The target is an asparaginase from Alphaproteobacteria.

Target sequence: MLLNDVRIIVTGGTIDKVHDAKSEGLAFAQDGSTHIPEVLRIGRCHFPVVELLMLKDSLLFEDADREAIAEAIDRAAEDGIVVTHGTGTMGETARFLEGRTPGKTVVLTGAMRPFSLFASDGEFNLGGAVIAAQTLDPGVWGVMNGRVFPAAMLEKNTEQGRFDV

Starting minibinder sequence: RLEDYLDYHERYIKRLAELEREYEEAKESDDEDREKRLKELEVKIKELKESIEIMAYLVKDEANQ

Predicted starting complex, target first:
């Protein structure tokens, strides 16, 4: 069995948010850093390439942002792609990418709770996404909360605070 | 941990009240930047409401441990 090499393209989302005392809210780190390398270090996962594309709230994404994601996927050397993404419009991005990522296994993931504030689902979701990116057929998928979703079915259940089928 | 989550939750609620007051004041202004200011506040309020919701869940989860 031939497994894909994996690139993680970071776009933002709650997984990367921290308490910001100045704004009194959850925000991306002031220095522009992502927690994804630390999540990998804790899981002792050394092989994925991490690409910081953006740190932007997906509720503010425009078509140009999603085009940038498609372009980053297209230029990647790896056939397995994980995109860390905000949960709010993750399904919209997944459906946007369908048909635009030939030959790539693209897996969107994120977190319902920030990595920085303990008890995050981010580590669990990222681990699943890295496995899925190595192993699933080419196409666009989501991995959240222990489940694999085809792009067409990737929707957050707001009442339950998780992704369900 | 719980103490931090409670502190953040209280601070975010207090900040939301401030932003909502700023929004109402901006609605009544004659400033030439009024519409831009209202849009900026709407985004901040939406983001902060999400943050409050996250903190409320974290408080509840930690308290039940």
């Amino acid at each position: 069995m031939l497994l894909n090499d994996v690139r993680i393209i970071v776009t933002g989302g709650t997984i990367d948010k921290v308490h910001d005392a100045k704004s009194e809210g959850l925000a991306f780190a002031q220095d522009g850093s992502t927690h994804i390398p630390e999540v990998l270090r804790i899981g002792r996962c050394h092989f994925p390439v991490v690409e910081l594309l953006m740190l932007k709230d997906s509720l503010l994404f425009e078509d140009a942002d999603r085009e940038a994601i498609a372009e980053a996927i297209d230029r990647a050397a790896e056939d397995g792609i994980v995109v860390t993404h905000g949960t709010g419009t993750m399904g919209e991005t997944a459906r946007f990418l369908e048909g635009r990522t030939p030959g790539k296994t693209v897996v969107l993931t994120g977190a319902m709770r920030p990595f920085s504030l303990f008890a995050s689902d981010g580590e669990f979701n990222l681990g699943g996404a890295v496995i899925a990116a190595q192993t699933l057929d080419p196409g666009v998928w989501g991995v959240m909360n222990g489940r694999v979703f085809p792009a067409a079915m990737l929707e957050k259940n707001t009442e339950q605070g998780r992704f369900d089928v | 941990r719980l103490e931090d989550y409670l502190d953040y939750h209280e601070r975010y609620i207090k900040r939301l009240a401030e932003l909502e007051r700023e929004y109402e004041e901006a609605k009544e202004s004659d400033d030439e930047d009024r519409e831009k200011r209202l849009k900026e506040l709407e985004v901040k309020i939406k983001e902060l409401k999400e943050s409050i919701e996250i903190m409320a869940y974290l408080v509840k989860d930690e308290a039940n441990q």

All structures and binding effects here are computed, not measured, and may be mistaken.

What does Met55Trp do in the binder's second helix, where the methionine only grazes target Leu117? Predicted affinity falls, so the starting design remains the current lead. The variant cannot be placed on the target with confidence, perhaps because the bulky indole ring does not fit here.

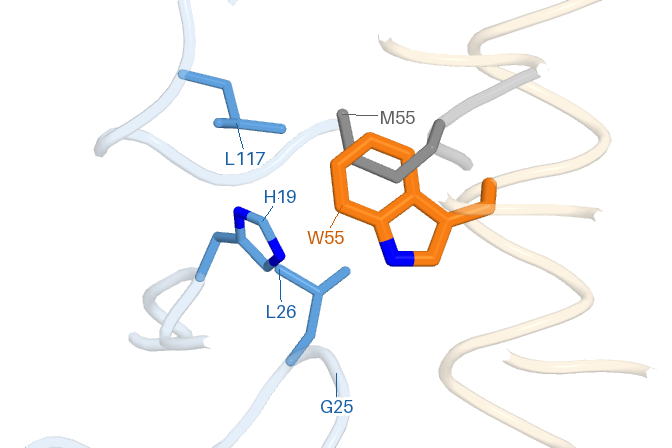
Met55Trp near target His19, Gly25, Leu26 and Leu117, with the old side chain in gray, the new one in orange and target residues in blue. Dashes in these pictures mark polar contacts in a single prediction; only those that persist from model to model count as bonds in the text.

How does Met55Leu fare at the same light contact with target Leu117? It gives a poorer predicted binder than the current lead. No reliable binding arrangement emerges, so contacts cannot explain the loss, but hydrophobic character alone seems not to replace methionine.

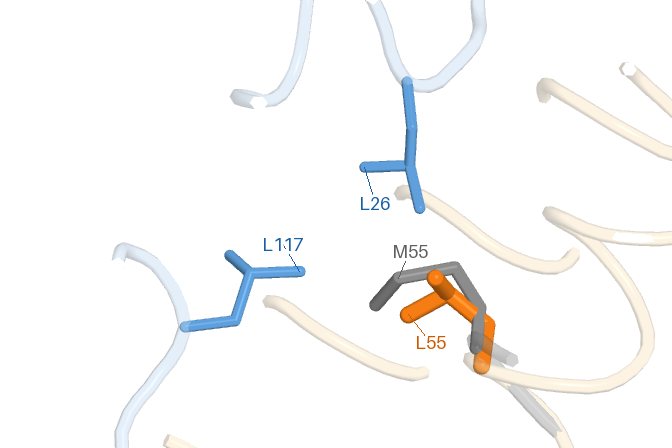
Met55Leu beside target Leu26 and Leu117.

What happens with Ile54Gln, which replaces a second-helix residue resting against target Leu26 and Pro114? Predicted affinity falls, and isoleucine stays. The modelled complex becomes uncertain; a polar amide probably suits this nonpolar patch poorly.

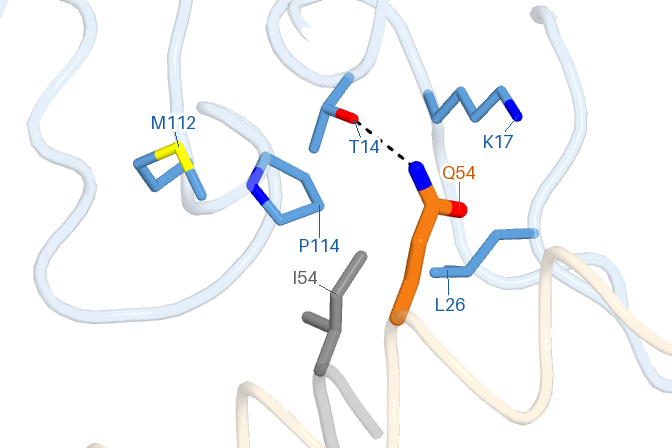
Ile54Gln among target Thr14, Lys17, Leu26, Met112 and Pro114.

Binder Asp61, late in the second helix, forms a salt bridge with target Arg113, so what does Asp61Glu do? Predicted affinity is about the same, and the mutation is not kept. The longer glutamate holds no steady target contact, while binder Glu47 now lies against target Asp57. This particular bridge may contribute little.

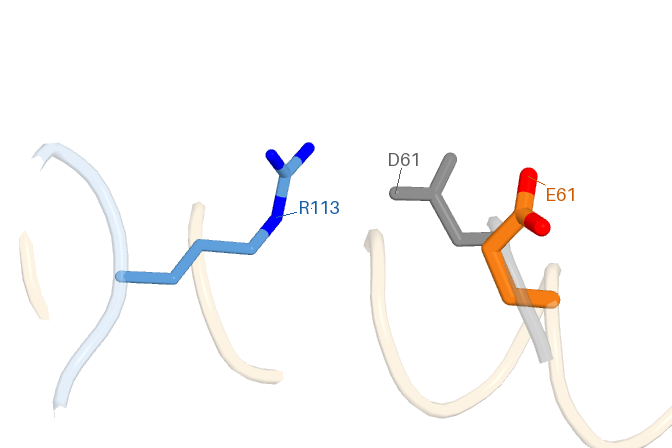
Asp61Glu beside target Arg113.

What follows from Arg1Asp at the binder's N-terminus, where arginine lies against target Phe118? The result is a poorer predicted binder and is set aside. Its position on the target is unclear, though a short, acidic side chain plausibly cannot cover an aromatic ring as arginine can.

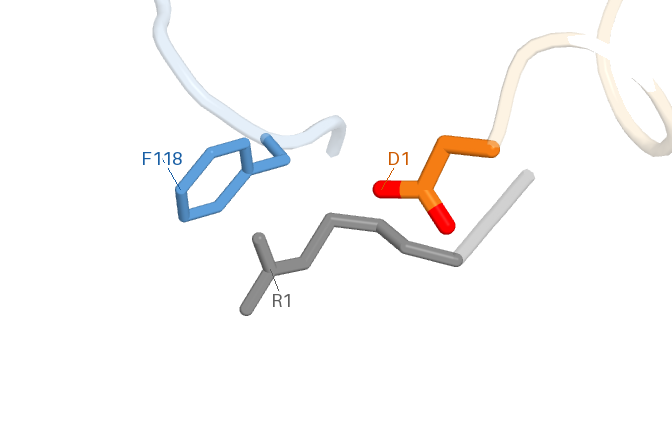
Arg1Asp beside target Phe118.

How does Glu47Leu affect the design, given that this second-helix glutamate sits close to target Asp57? Predicted affinity rises, and the variant becomes the current lead. Leucine settles against target Asp57, Leu59 and Leu60. The likely benefit is relief of the repulsion between two negative charges, possibly helped by the new nonpolar contact.

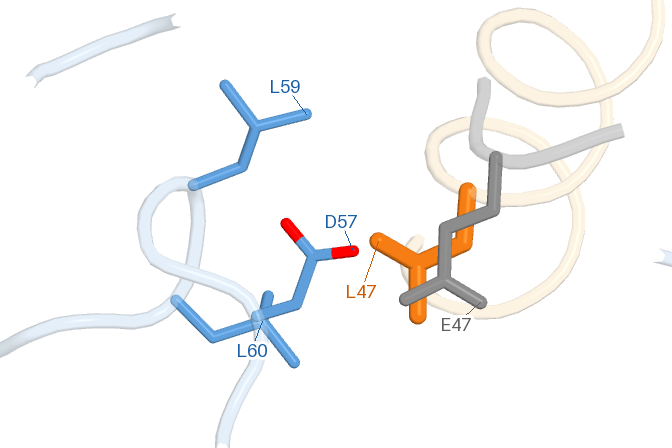
Glu47Leu with target Asp57, Leu59 and Leu60.

In the current lead, Tyr5 on the first helix hydrogen-bonds to the backbone of target Leu117; what does Tyr5Phe change? Predicted affinity holds roughly steady, and tyrosine is retained. Phenylalanine lacks the hydroxyl but rests against Leu117. Binder Lys46 also gains a hydrogen bond to the backbone of target Leu59, and binder Glu62 a salt bridge with target Arg113. The lost bond may be minor or offset.

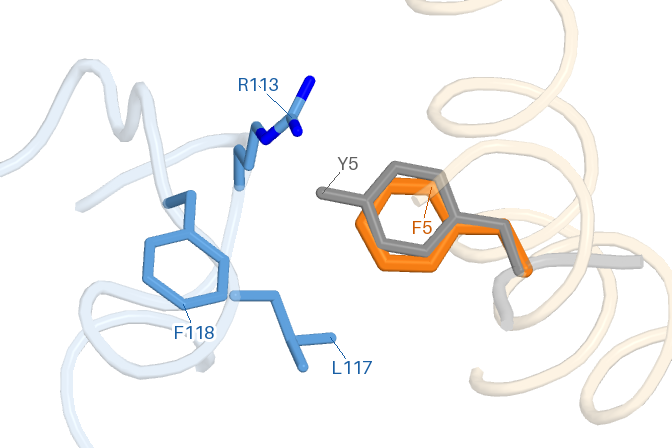
Tyr5Phe near target Arg113, Leu117 and Phe118.

What if Arg1Ile replaces the terminal arginine that touches target Phe118? This is a poorer predicted binder, and the current lead stands. Isoleucine still meets Phe118, but binder Ile54 loses target Pro114 and binder Leu58 loses target Leu117. Binder Tyr5 moves its hydrogen bond from the backbone of Leu117 to that of Phe118, and binder Lys46 gains one to the backbone of target Leu59. Touching the ring is apparently not enough; arginine may help seat the rest of the binder.

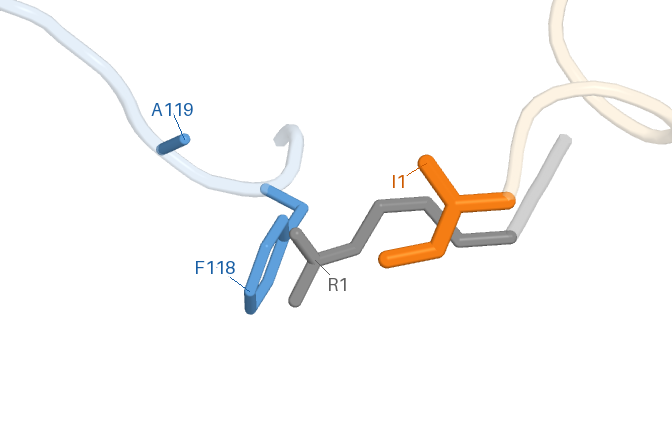
Arg1Ile beside target Phe118 and Ala119.

And what of Arg1Glu, which reverses the charge of that same residue next to target Phe118? Predicted affinity falls, so arginine stays. Glutamate finds no lasting partner, and the hydrogen bond from binder Tyr5 again shifts from target Leu117 to Phe118. Arginine's long chain and flat, cationic end may suit the ring better than any replacement tried.

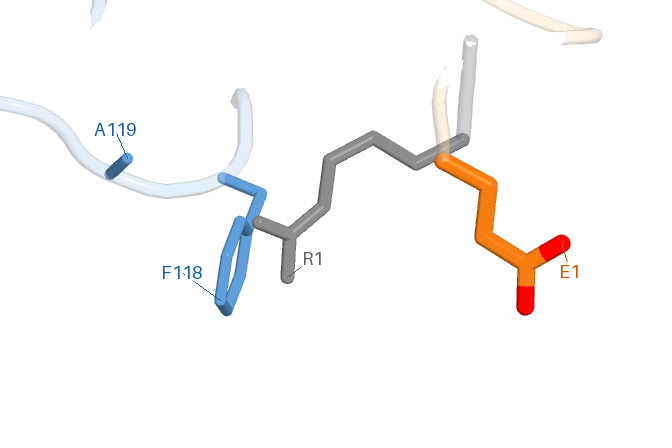
Arg1Glu beside target Phe118 and Ala119.

What comes of Leu58Val, which shortens a second-helix side chain lying against target Arg113 and Leu117? It yields a far better predicted binder, which takes over as the current lead. Valine keeps both contacts. Elsewhere, binder Lys46 hydrogen-bonds to the backbone of target Leu59, and binder Glu53 forms a salt bridge with target Lys156 and touches target Thr158. The smaller side chain may let the whole helix sit more snugly.

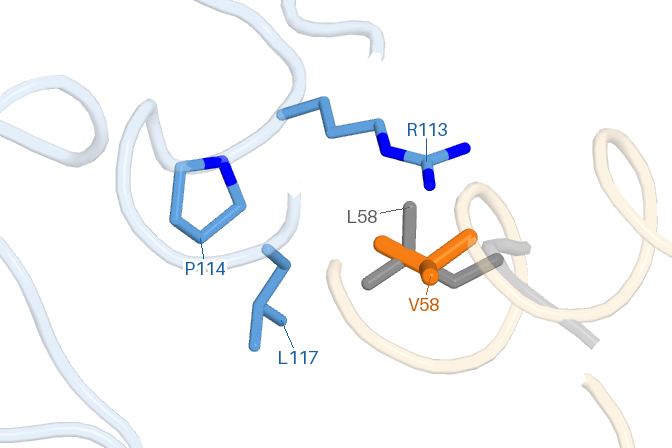
Leu58Val with target Arg113, Pro114 and Leu117.

Binder Leu48, on the second helix, only brushes target Glu24 and Gly25; how does Leu48Ser turn out? Predicted affinity rises, and the mutation joins Glu47Leu and Leu58Val in the current lead. Serine makes no steady target contact itself, but binder Ser51 now reaches target Gly25 and binder Met55 reaches target Leu26. Meanwhile binder Leu47 loses target Leu59, and binder Glu53 loses target Lys156 and Thr158. Removing bulk perhaps lets the helix lean toward Gly25 and Leu26.

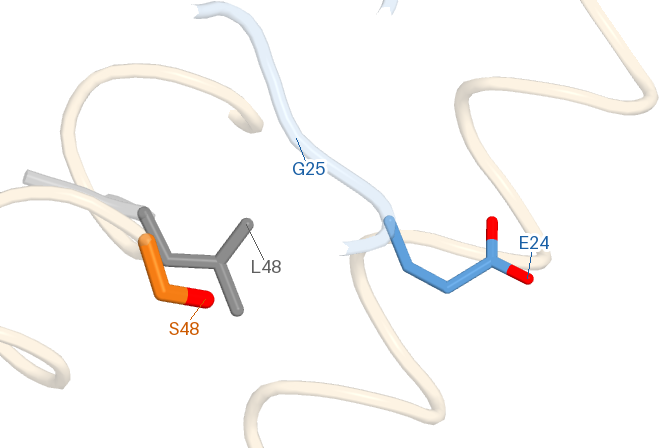
Leu48Ser near target Glu24 and Gly25.

With binder Met55 now against both target Leu26 and Leu117, what does Met55Val do? Predicted affinity falls sharply, and methionine is kept. Valine holds neither contact, probably because it is too short. The binder's N-terminal region also rearranges: Arg1 leaves target Phe118, Tyr5 moves onto it, and Tyr8 meets target Leu117.

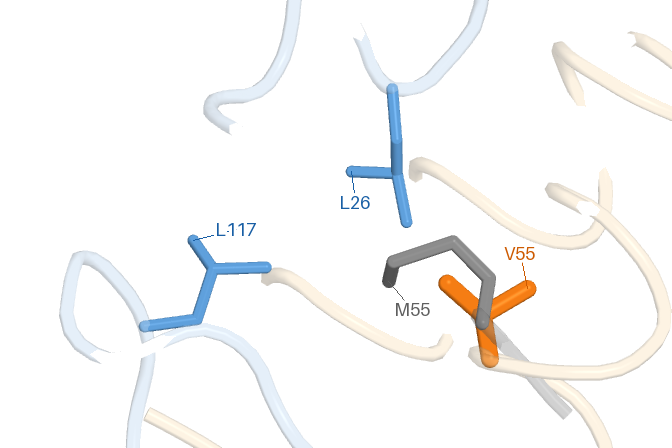
Met55Val beside target Leu26 and Leu117.

How does Tyr5Phe fare in the current lead, where the tyrosine both touches target Leu117 and hydrogen-bonds to its backbone? The variant is a comparable predicted binder and is not carried forward. The ring stays on Leu117 without the bond, while binder Met55 loses target Leu26. Both trials of this mutation suggest that the hydroxyl is dispensable.

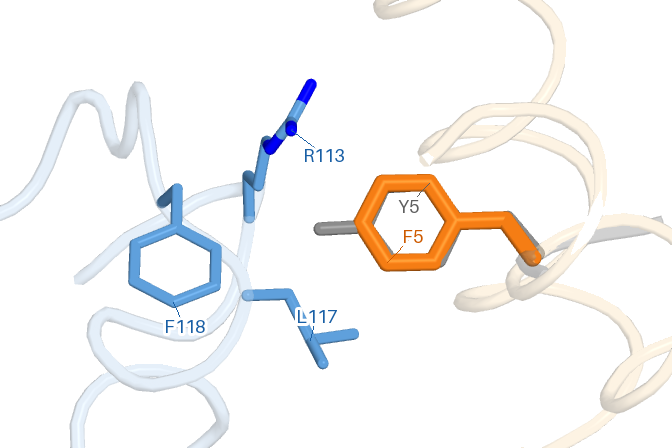
Tyr5Phe with target Arg113, Leu117 and Phe118.

What happens when Leu47Lys puts a positive charge where leucine meets target Asp57 and Leu60? Predicted affinity is essentially unchanged, and leucine remains. Lysine trades those contacts for a salt bridge with Asp57. Since either residue serves, the earlier gain at this position probably owes much to removing glutamate's negative charge.

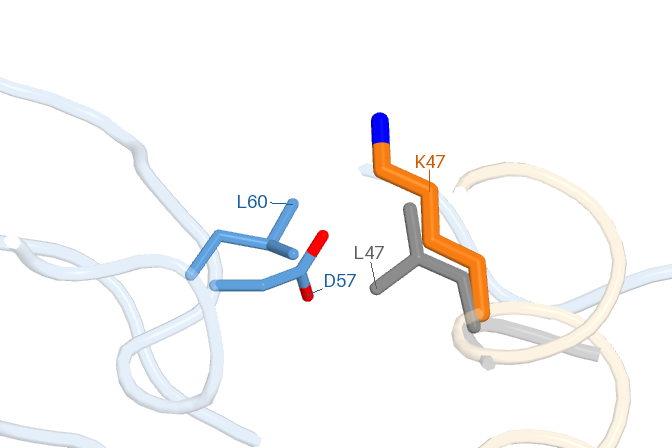
Leu47Lys beside target Asp57 and Leu60.

Binder Ser51, midway along the second helix, lies against target Gly25 and Leu26 and hydrogen-bonds to the Leu26 backbone; what does Ser51Thr bring? It makes a poorer predicted binder, so serine stays. Threonine touches both residues but loses the hydrogen bond, and binder Met55 slips off Leu26. Binder Leu47 regains target Leu59, and binder Glu53 regains target Lys156 and Thr158, without making up the difference. The extra methyl group may crowd a close approach to the target backbone.

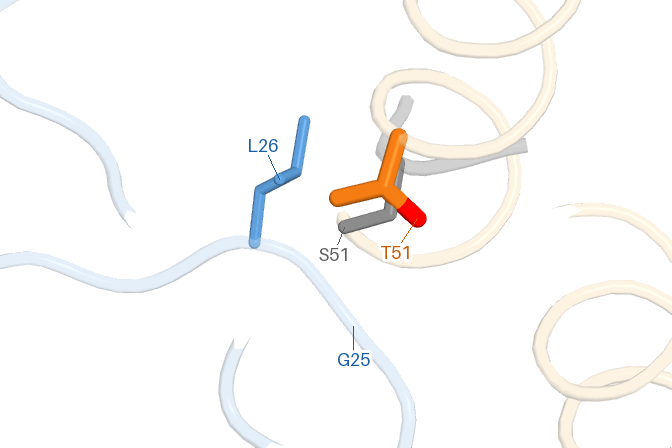
Ser51Thr beside target Gly25 and Leu26.

What is the effect of Ile54Leu, where isoleucine nestles among target Thr14, Leu26 and Pro114? Predicted affinity stays about level, leaving the current lead in place. Leucine reaches the same residues, although binder Ser51 no longer presses against Leu26 and binder Met55 loses target Leu117. Given the glutamine result, this patch seems to depend more on nonpolar character than on exact branching.

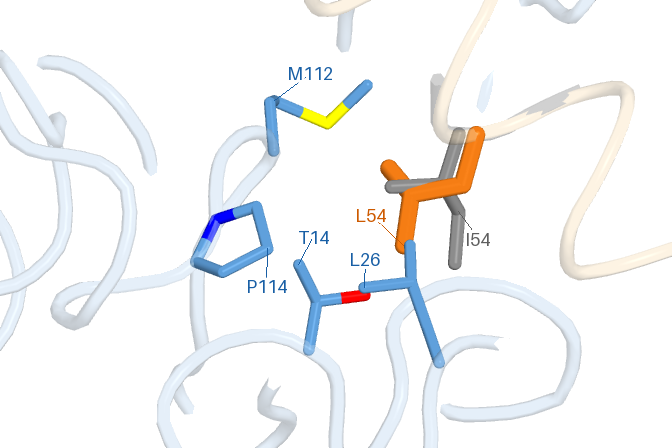
Ile54Leu among target Thr14, Leu26, Met112 and Pro114.

How does Met55Tyr compare with the methionine that spans target Leu26 and Leu117? The variant is a far poorer predicted binder and is dropped. Tyrosine keeps both contacts, but binder Tyr5 and Val58 stop resting against Leu117, and binder Tyr12 loses Leu26. New contacts appear from binder Glu53 to target Lys156 and Thr158, and from binder Tyr57 to the Thr158 backbone. The rigid ring may push its neighbours away. With tryptophan, leucine and valine also faring worse, the site appears to need both reach and slimness.

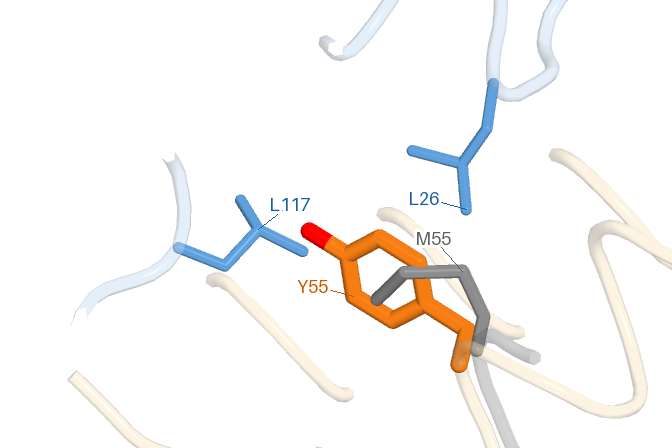
Met55Tyr beside target Leu26 and Leu117.

What does Glu62Trp do near the end of the second helix, where glutamate forms a salt bridge with target Arg113? Predicted affinity falls steeply, and glutamate is retained. The bridge is gone, and tryptophan gathers on target Phe118 along with binder Tyr5 and Gln65. Binder Arg1 moves away from Phe118 and Arg113, and Tyr5 loses its hydrogen bond to target Leu117. Both the lost charge pair and the displaced Arg1 could contribute.

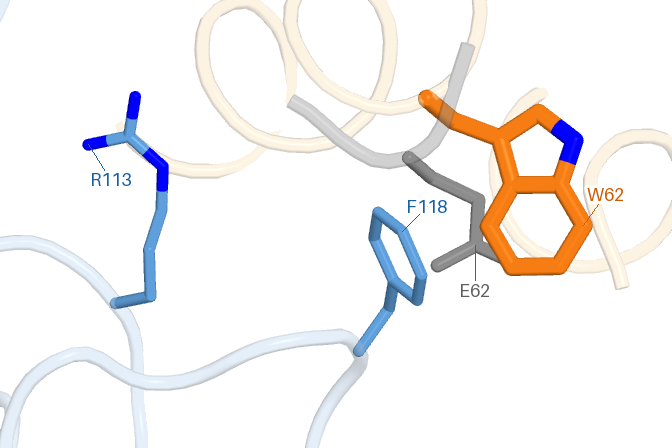
Glu62Trp near target Arg113 and Phe118.

The best design overall carries Glu47Leu, Leu48Ser and Leu58Val. It is a far better predicted binder than the starting design, and its interface is modelled with confidence.

Final sequence: RLEDYLDYHERYIKRLAELEREYEEAKESDDEDREKRLKELEVKIKLSKESIEIMAYVVKDEANQ

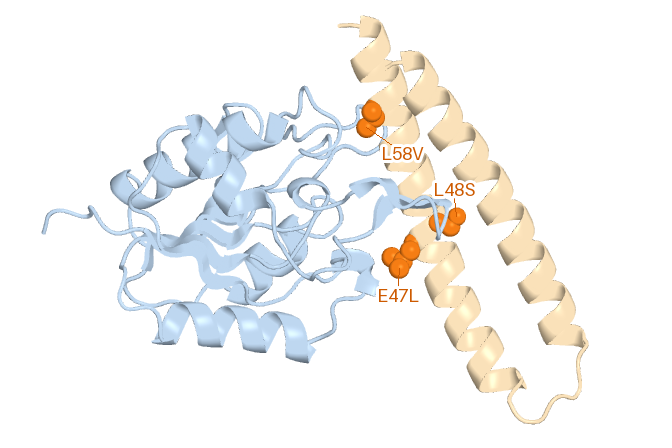
The whole final complex, with the target in pale blue, the binder in pale orange and the side chains that differ from the start as orange spheres.

Against this target, the predictions favor a closely fitted nonpolar core on the binder's second helix. That means isoleucine or leucine at position 54 against target Thr14, Leu26 and Pro114, methionine at 55 between target Leu26 and Leu117, and a compact valine at 58 against target Arg113 and Leu117. Near target Glu24 to Leu26 they favor small residues, with serine at binder position 51 bonding to the backbone and serine at 48 apparently leaving room.

Around that core, they favor leucine or lysine at binder position 47 opposite target Asp57, arginine at 1 on target Phe118, and glutamate at 62 paired with target Arg113. Binder position 5 accepts tyrosine or phenylalanine, and 61 accepts either acidic residue. Binder Tyr8, Arg11, Tyr12 and Arg15 together cover target His19 and Glu24 to Leu26 in the model, but no trial tests them. The binder choices the predictions disfavor are glutamate at 47, glutamine at 54, extra bulk at 48, 51 or 58, tryptophan at 62, and every replacement tried for Arg1 or Met55.